# Side-chain changes in an antibody Fv against a bacterial DUF3224 domain-containing protein

The target, a bacterial DUF3224 domain-containing protein: MNLKVITMGDKIADFELKHRGSSFSEGENGKLIEVSDWETEGDNEVYGAVYGSLTVVHDINDPDAKTGEIRWAGEGFSPDGTKTIGFQSGTWKMSGNHEWELSMKGRDSKEGDVYTESKIALNTLTWTGTVYKG

The starting antibody Fv: VH: QVQLVQSGAEVKKPGASVKVSCKGSGYLFSFLAFHWVRQAPGQRLEWIGEIDPSFREAKYNQKFKGRVTLTVDISASTAYMELSSLRSEDTAVYYCAREFFFAFLDALDIWGQGTLVTVSS VL: DVVMTQSPLSLPVTPGEPASISCRSSQSLLSRFGVNALNWYLQKPGQSPQLLIYGASNLYSGVPDRFSGSGSGTDFTLKISRVEAEDVGVYYCMQSLQDPFTFGQGTKVEIK

Predicted complex (target, then binder):
């Protein structure tokens, strides 16, 4: 059993988001589009109060998919009065019973290019992870 | 179900331009980067560049500097590669490919069927 | 540019036997995040490339588990535990650590 060492790059922030709801719509060819809404429980040290949506596309013809694409769009309201807008895209992979690992990259108006590594656990409705400088 | 479908084969004369299209389906188009890769007969694969449709930013292999332009039309779910000042050595199959990002890693997971561009006088 | 070098360039195999392909890079592919930006593709005859392995060792979804990848830094290996007839084609390694992304020469795997 080999321990894989992951070198943490320039870490910007850890985060914890709580699920607040989801909206569903029908796409083309049996696609189900889920937009889940997330917000911070308390202020993030870097981004402040964060609000945003994660888009996932599901497929009636592959309901047991173990991976898929994701998109984040959100905003943060920092204590110093600045507003951040950010977008990230990437992949989810199933890591357990109703648990997922997510990897995303993109850009926000505060930090520029960013990467995010995170997990969602449905039984706690919690999304936790870390944002890194890209 | 996720597909990239490219425009058909083209025959061009030296000095002309070619524009290859790549239409995506089965996923959300506007947030995934598109890459373009070519393969000349008997040669290895060669990366041409990428375009991020969200930010409309392109990066190019410097080998093609000034001759290649990558664009997107989000409303048509289509990416384009235009290569100008064609030479006989540009004869190749041109592929579009979707970026796959996981665990800090970029890869190309979904490829179009390829478009043969033949440059001959 | 990062130069990618594969060996062997031609690999005749008998179905049922293992196969191994080496890929070496001119510089380390280990990123500042501690992961190797090395990917493996198979191009079957008449087809576009398909992703097999990403990040040196991660099996892409839908790829049979007879494929595996290993290595770090500058030396990487793709293994097929038991070659099947459908595995014929040209295998490429690709680095995605820095622009331009670059590919190896390819290893042609064929039934002897």
């Amino acid at each position: 059993m080999n321990l894989k060492v992951i070198t943490m790059g320039d870490k910007i922030a850890d985060f914890e988001l709580k699920h607040r709801g989801s909206s569903f719509s029908e796409g083309e060819n049996g696609k189900l589009i889920e937009v889940s809404d997330w917000e911070t429980e308390g202020d993030n040290e870097v981004y402040g109060a964060v609000y945003g949506s994660l888009t996932v596309v599901h497929d009636i013809n592959d309901p047991d998919a173990k991976t898929g694409e994701i998109r984040w769009a959100g905003e943060g309201f920092s204590p110093d009065g600045t507003k951040t807008i950010g977008f990230q895209s990437g992949t989810w992979k199933m890591s357990g019973n109703h648990e997922w690992e997510l990897s995303m990259k993109g850009r926000d108006s505060k930090e520029g290019d960013v990467y995010t590594e995170s997990k969602i656990a449905l039984n706690t409705l919690t999304w936790t992870g870390t944002v890194y400088k890209g | 179900q996720v597909q990239l479908v490219q425009s058909g084969a083209e025959v061009k004369k030296p000095g002309a331009s070619v524009k290859v299209s790549c239409k995506g389906s089965g996923y959300l188009f506007s947030f995934l980067a598109f890459h373009w890769v070519r393969q000349a007969p008997g040669q290895r694969l060669e990366w041409i560049g990428e375009i991020d449709p969200s930010f409309r930013e392109a990066k190019y292999n410097q080998k093609f500097k000034g001759r290649v332009t990558l664009t997107v039309d989000i409303s048509a779910s289509t990416a384009y590669m235009e290569l100008s000042s064609l030479r006989s050595e540009d004869t190749a199959v041109y592929y579009c490919a979707r970026e796959f990002f996981f665990a800090f890693l970029d890869a190309l997971d979904i490829w179009g069927q390829g478009t043969l561009v033949t440059v001959s006088s | 540019d990062v130069v990618m070098t594969q060996s062997p360039l031609s690999l005749p195999v008998t179905p049922g036997e293992p196969a191994s392909i080496s890929c070496r890079s001119s510089q380390s592919l280990l990123s500042r995040f501690g992961v190797n930006a090395l990917n493996w593709y198979l191009q079957k005859p008449g087809q576009s490339p398909q992703l097999l392995i990403y990040g040196a060792s991660n099996l892409y979804s839908g790829v049979p588990d007879r494929f595996s990848g290993s290595g770090s830094g500058t030396d990487f290996t793709l293994k097929i535990s038991r070659v099947e007839a459908e595995d014929v084609g040209v295998y490429y390694c690709m680095q995605s650590l820095q622009d331009p992304f670059t590919f190896g020469q390819g290893t042609k795997v064929e039934i002897k």

Residues are numbered sequentially along each chain, not by an antibody numbering scheme. All structures and outcomes are computed: a score for the predicted interface ranks each mutant, and nothing is measured in an assay.

The site lies mostly on the target's β-strands. The third heavy-chain loop, CDR-H3, covers target T91, K93, S103 to K105, Y115, E117 and Y132, and forms salt bridges to target E69 and K105. CDR-H1 meets target V57, R71 and S89, while CDR-H2 meets target F87 and R107. The first light-chain loop, CDR-L1, reaches target G9, Y115 and the C-terminal residues Y132 to G134. The starting design is the first running best.

1. The first mutant changes heavy-chain F to W at position 104, in CDR-H3, where the phenylalanine rests against target Y115, E117 and Y132. It is inferior to the running best by the score. Tryptophan keeps the tyrosines but loses target E117, while light-chain R32 lets go of the target's C-terminal backbone and light-chain F33 leaves target Y115. The larger ring may disturb a patch that the two chains share.

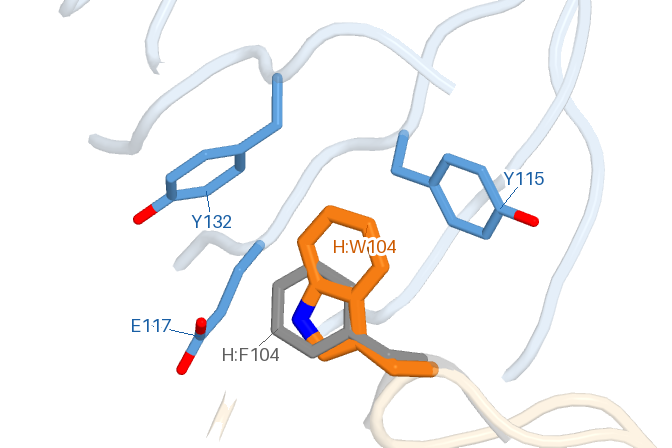
Heavy-chain F to W at position 104 beside target Y115, E117 and Y132, with the old side chain gray, the new one orange and target residues blue. Each close-up shows one of several predicted models, with close polar atoms joined by dashes; the description keeps to bonds found in a majority of the models.

2. Heavy-chain F101, also in CDR-H3, lies across target S103, M104, K105 and Y115, and its backbone hydrogen-bonds to target T91. Changing F to K at position 101 gives a mutant far inferior by the score. The complex has no reliable predicted arrangement, so new contacts cannot be assigned. Plausibly, lysine both removes a broad nonpolar face and brings a positive charge near target K105.

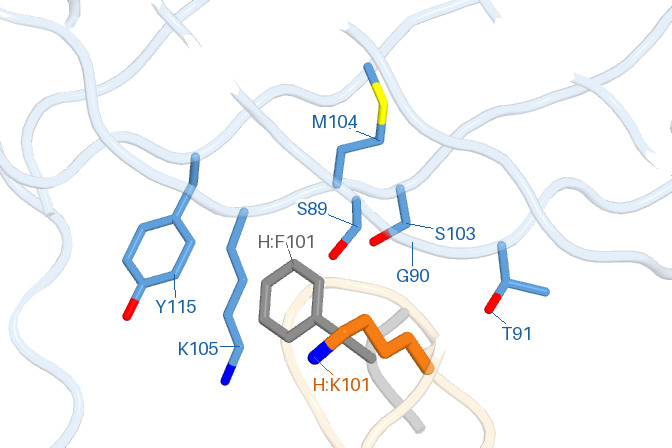
Heavy-chain F to K at position 101, with target T91, S103, M104, K105 and Y115.

3. The same ring, over target S103 to K105 and Y115, is replaced in heavy-chain F to T at position 101. By the score, this mutant is far inferior. Only the residue's backbone hydrogen bond to target T91 survives. The antibody shifts, and heavy-chain F102 loses target T91 and K93. Threonine is probably too short to cover the strand surface.

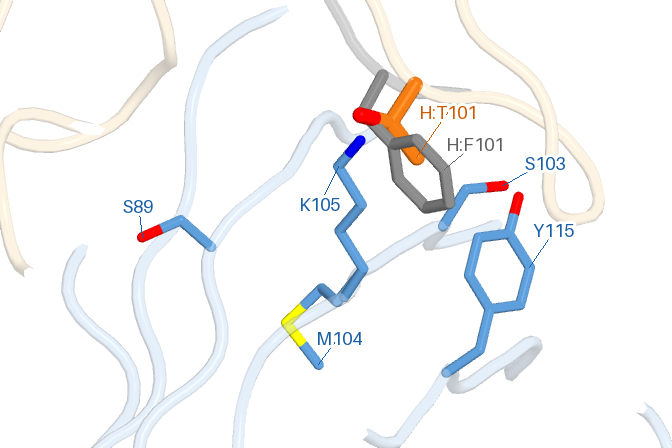
Heavy-chain F to T at position 101, with target S89, S103, M104, K105 and Y115.

4. In CDR-H2, heavy-chain E to F at position 57 replaces a glutamate that forms a salt bridge with target R107. The result is inferior by the score. Phenylalanine finds no lasting partner, and light-chain F33 loses target Y115. An aromatic ring can stack against arginine, but this one does not, so the lost charge pair is the likely cost.

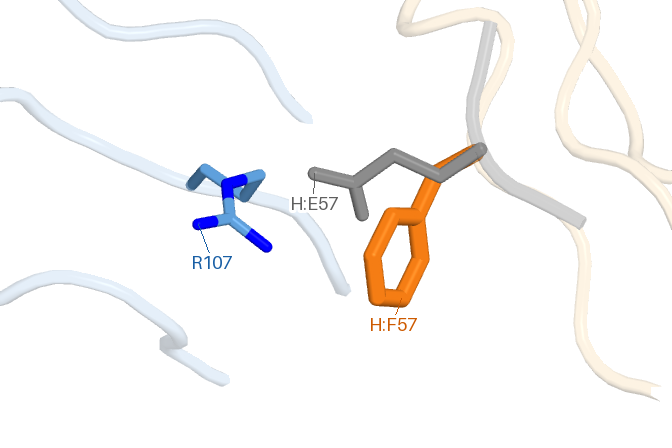
Heavy-chain F in place of E at position 57, with target R107.

5. Heavy-chain F102 sits against target T91, K93 and S103. With F to D at position 102, the design is far inferior by the score, and its placement on the target becomes uncertain. Threonine and lysine, though polar, offer a methyl group and a hydrocarbon stem for a ring to lie on. A short, charged aspartate presumably cannot use that surface, even with target K93 nearby.

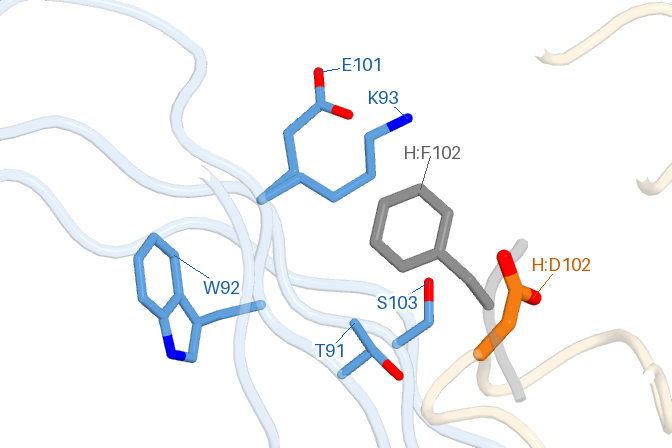
Heavy-chain F to D at position 102, laid onto the earlier design's pose, with target T91, W92, K93, E101 and S103.

6. Heavy-chain E to N at position 57 puts a neutral amide in place of the acid paired with target R107. This mutant is inferior by the score. Asparagine makes no steady contact; elsewhere, the backbone of heavy-chain G26 gains a hydrogen bond to target K31, and light-chain R32 loses its bond to target G134. Polarity alone seems a poor substitute for negative charge.

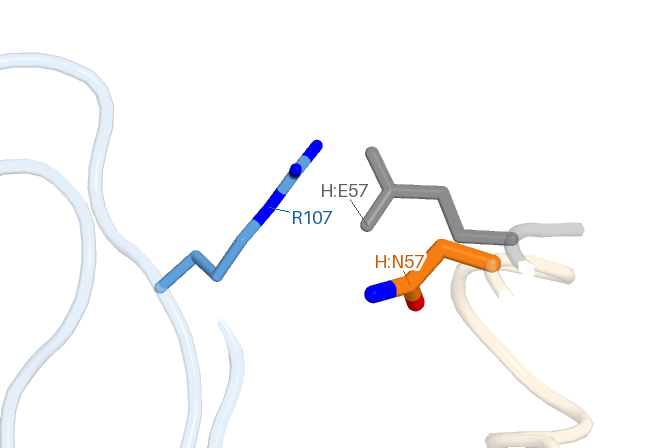
Heavy-chain E to N at position 57, with target R107.

7. In CDR-L1, light-chain F to G at position 33 removes a ring that touches target G9, Y115 and Y132. The score ranks the mutant as inferior. Glycine holds none of these residues, the antibody shifts, and light-chain R32 loses its hydrogen bonds to target K133 and G134. Lost packing and a more flexible loop could both contribute.

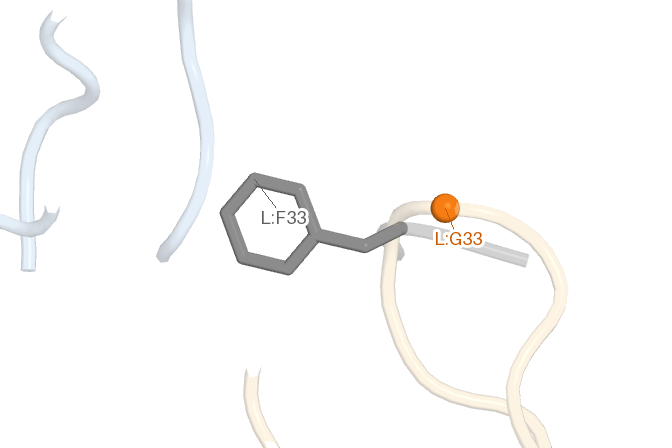
Light-chain F to G at position 33, with the earlier binder laid onto the new pose and no target residue near enough to draw.

8. Light-chain S to N at position 31 alters a CDR-L1 residue that has no stable contact with the target. The mutant is superior by the score and becomes the running best, so later mutants carry this change. Asparagine makes no stable contact either, although heavy-chain L28 now touches target E69. An effect on loop shape is possible, but the contacts do not explain the gain.

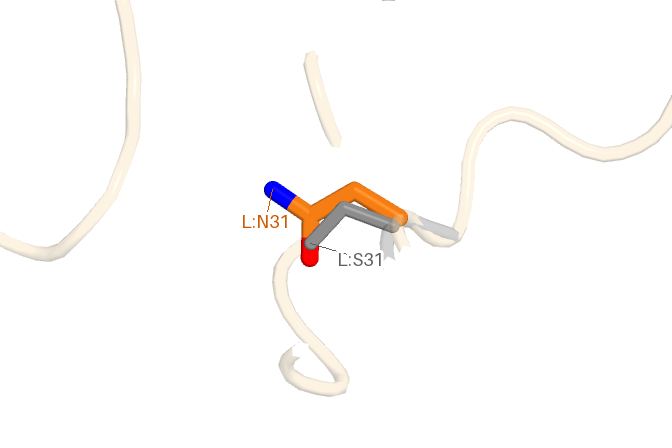
Light-chain S to N at position 31, with no target residue near enough to draw.

9. Heavy-chain L28, in CDR-H1, lies against target V57 and E69. Changing L to G at position 28 leaves the score about level, and the running best keeps leucine. Glycine gives up these contacts, which suggests that they add little to predicted binding. It also argues against crediting the previous gain to the contact with target E69.

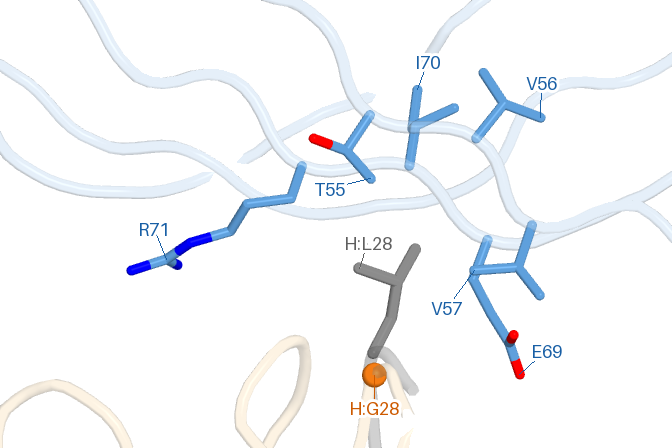
Heavy-chain L to G at position 28, with target T55 to V57 and E69 to R71.

10. Next comes heavy-chain F to K at position 104, where the ring now touches target L3 as well as Y115, E117 and Y132. The mutant is far inferior by the score. Lysine retains only target Y115 and forms no salt bridge with target E117. Taken with the tryptophan mutant, this points to a site that suits a ring of phenylalanine's size.

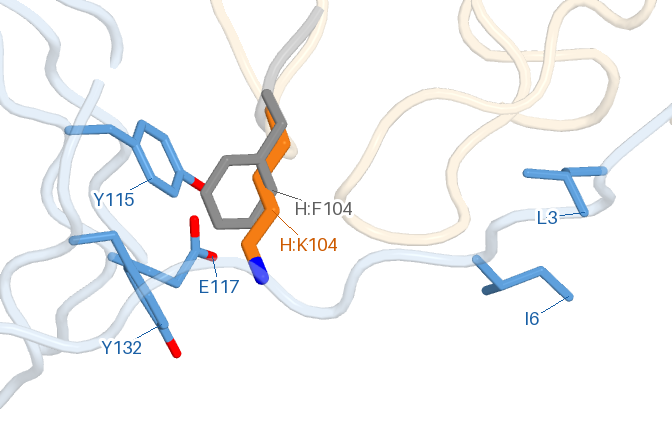
Heavy-chain F to K at position 104, with target L3, I6, Y115, E117 and Y132.

11. Heavy-chain F to M at position 101 exchanges the ring on target S103, M104, K105 and Y115 for a flexible nonpolar chain. By the score, the result is far inferior. Methionine keeps the same partners and the backbone bond to target T91, though heavy-chain Y27 loses target I33 and heavy-chain L28 loses target E69. The contacts hardly account for so large a drop. Since lysine and threonine also fare poorly here, the flat, rigid ring itself probably matters.

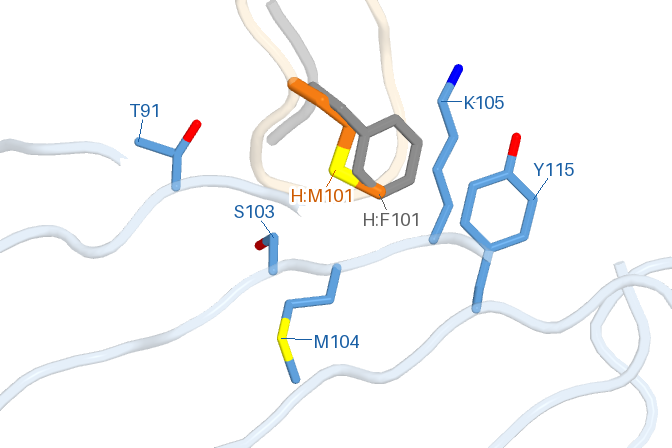
Heavy-chain F to M at position 101, with target T91, S103, M104, K105 and Y115.

12. Light-chain V to K at position 35 replaces a CDR-L1 valine that has no regular partner on the target. This mutant is superior by the score and is carried forward as the running best. Lysine also has no regular partner, so the contacts leave the result unexplained. A charged side chain might suit the loop's surroundings better than a nonpolar one.

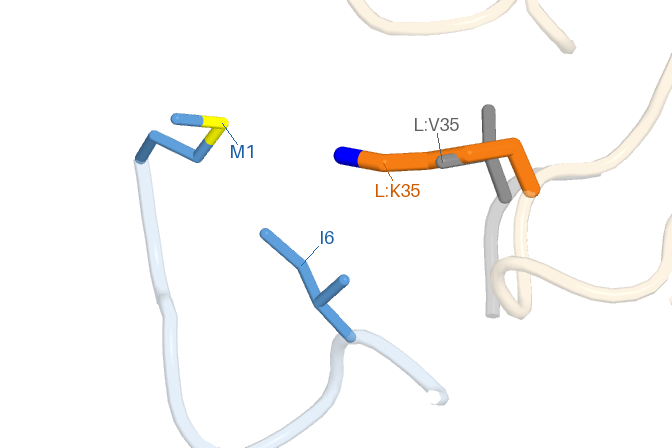
Light-chain V to K at position 35, with target M1 and I6.

13. In the running best, heavy-chain S54 of CDR-H2 hydrogen-bonds to target R71. The mutant with S to F at position 54 is comparable by the score, and serine stays. The new ring lies against target R71 and F87, but the hydrogen bond disappears and heavy-chain F55 loses target F87. Gains and losses appear to cancel.

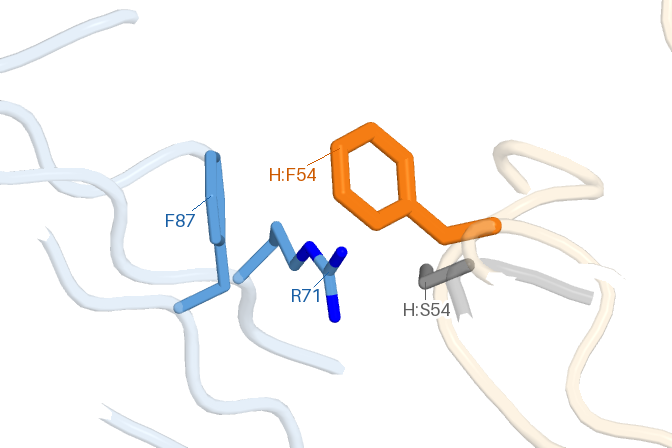
Heavy-chain S to F at position 54, with target R71 and F87.

14. Light-chain R to Q at position 32 replaces the arginine that hydrogen-bonds to the backbone of target K133 and G134. The score is essentially unchanged, and the change is not kept. Glutamine leans against target M8 instead. The bonds to the target's C-terminus thus seem either minor or replaceable.

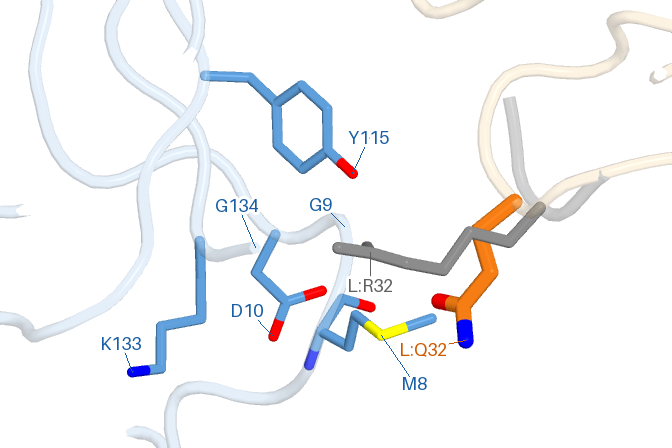
Light-chain R to Q at position 32, with target M8 to D10, Y115, K133 and G134.

15. Heavy-chain E to D at position 57 shortens the acid facing target R107 by one methylene group. The mutant is about equal by the score, so glutamate remains. Aspartate preserves the salt bridge. Set beside phenylalanine and asparagine, it implies that charge matters more here than length.

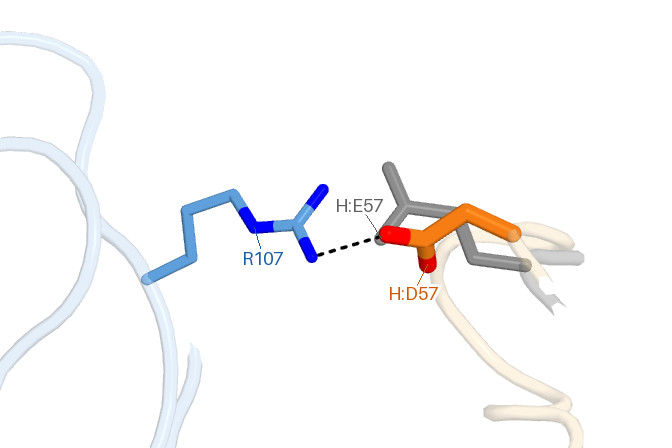
Heavy-chain E to D at position 57, with target R107.

16. Light-chain F to Q at position 33 substitutes an amide for the ring among target G9, Y115 and Y132. It proves inferior by the score. Glutamine hydrogen-bonds to the backbone of target G9 but loses the tyrosines, and light-chain R32 moves from target K133 and G134 to target M8. A similar move is tolerated in mutant 14, so the missing ring is the likelier cause, as with glycine.

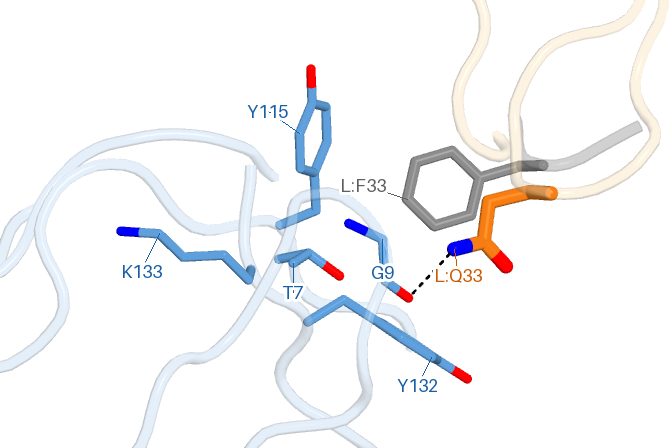
Light-chain F to Q at position 33, with target T7, G9, Y115, Y132 and K133.

The overall best is mutant 12, which carries light-chain S to N at position 31 and V to K at position 35. It is far superior to the start by the score, and its interface is predicted with confidence.

The final design: VH: QVQLVQSGAEVKKPGASVKVSCKGSGYLFSFLAFHWVRQAPGQRLEWIGEIDPSFREAKYNQKFKGRVTLTVDISASTAYMELSSLRSEDTAVYYCAREFFFAFLDALDIWGQGTLVTVSS VL: DVVMTQSPLSLPVTPGEPASISCRSSQSLLNRFGKNALNWYLQKPGQSPQLLIYGASNLYSGVPDRFSGSGSGTDFTLKISRVEAEDVGVYYCMQSLQDPFTFGQGTKVEIK

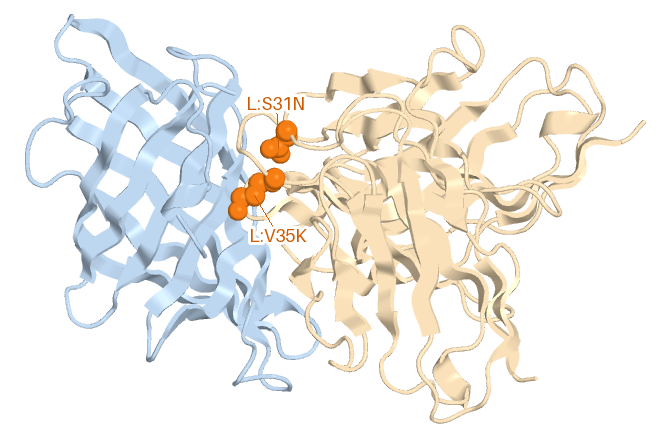
The whole final complex, with the target pale blue, the binder pale orange and the side chains that differ from the start as orange spheres.

The predictions favor a binder that lays aromatic rings across this target's strands: heavy-chain F101 on target S103 to K105 and Y115, heavy-chain F102 on target T91, K93 and S103, and heavy-chain F104 with light-chain F33 on target Y115 and Y132. They also favor an acid, either E or D, at heavy-chain position 57 opposite target R107. Light-chain N31 and K35 are preferred, although neither holds the target directly. Heavy-chain positions 28 and 54 and light-chain position 32 each tolerate the one alternative tried, while the CDR-H3 salt bridges to target E69 and K105 remain untested.

For predicted binding, the changes to avoid are those that trade these rings for charged, polar or very small residues, or that remove the charge at heavy-chain position 57. Even the conservative choices of methionine at heavy-chain position 101 and tryptophan at heavy-chain position 104 fall short of phenylalanine.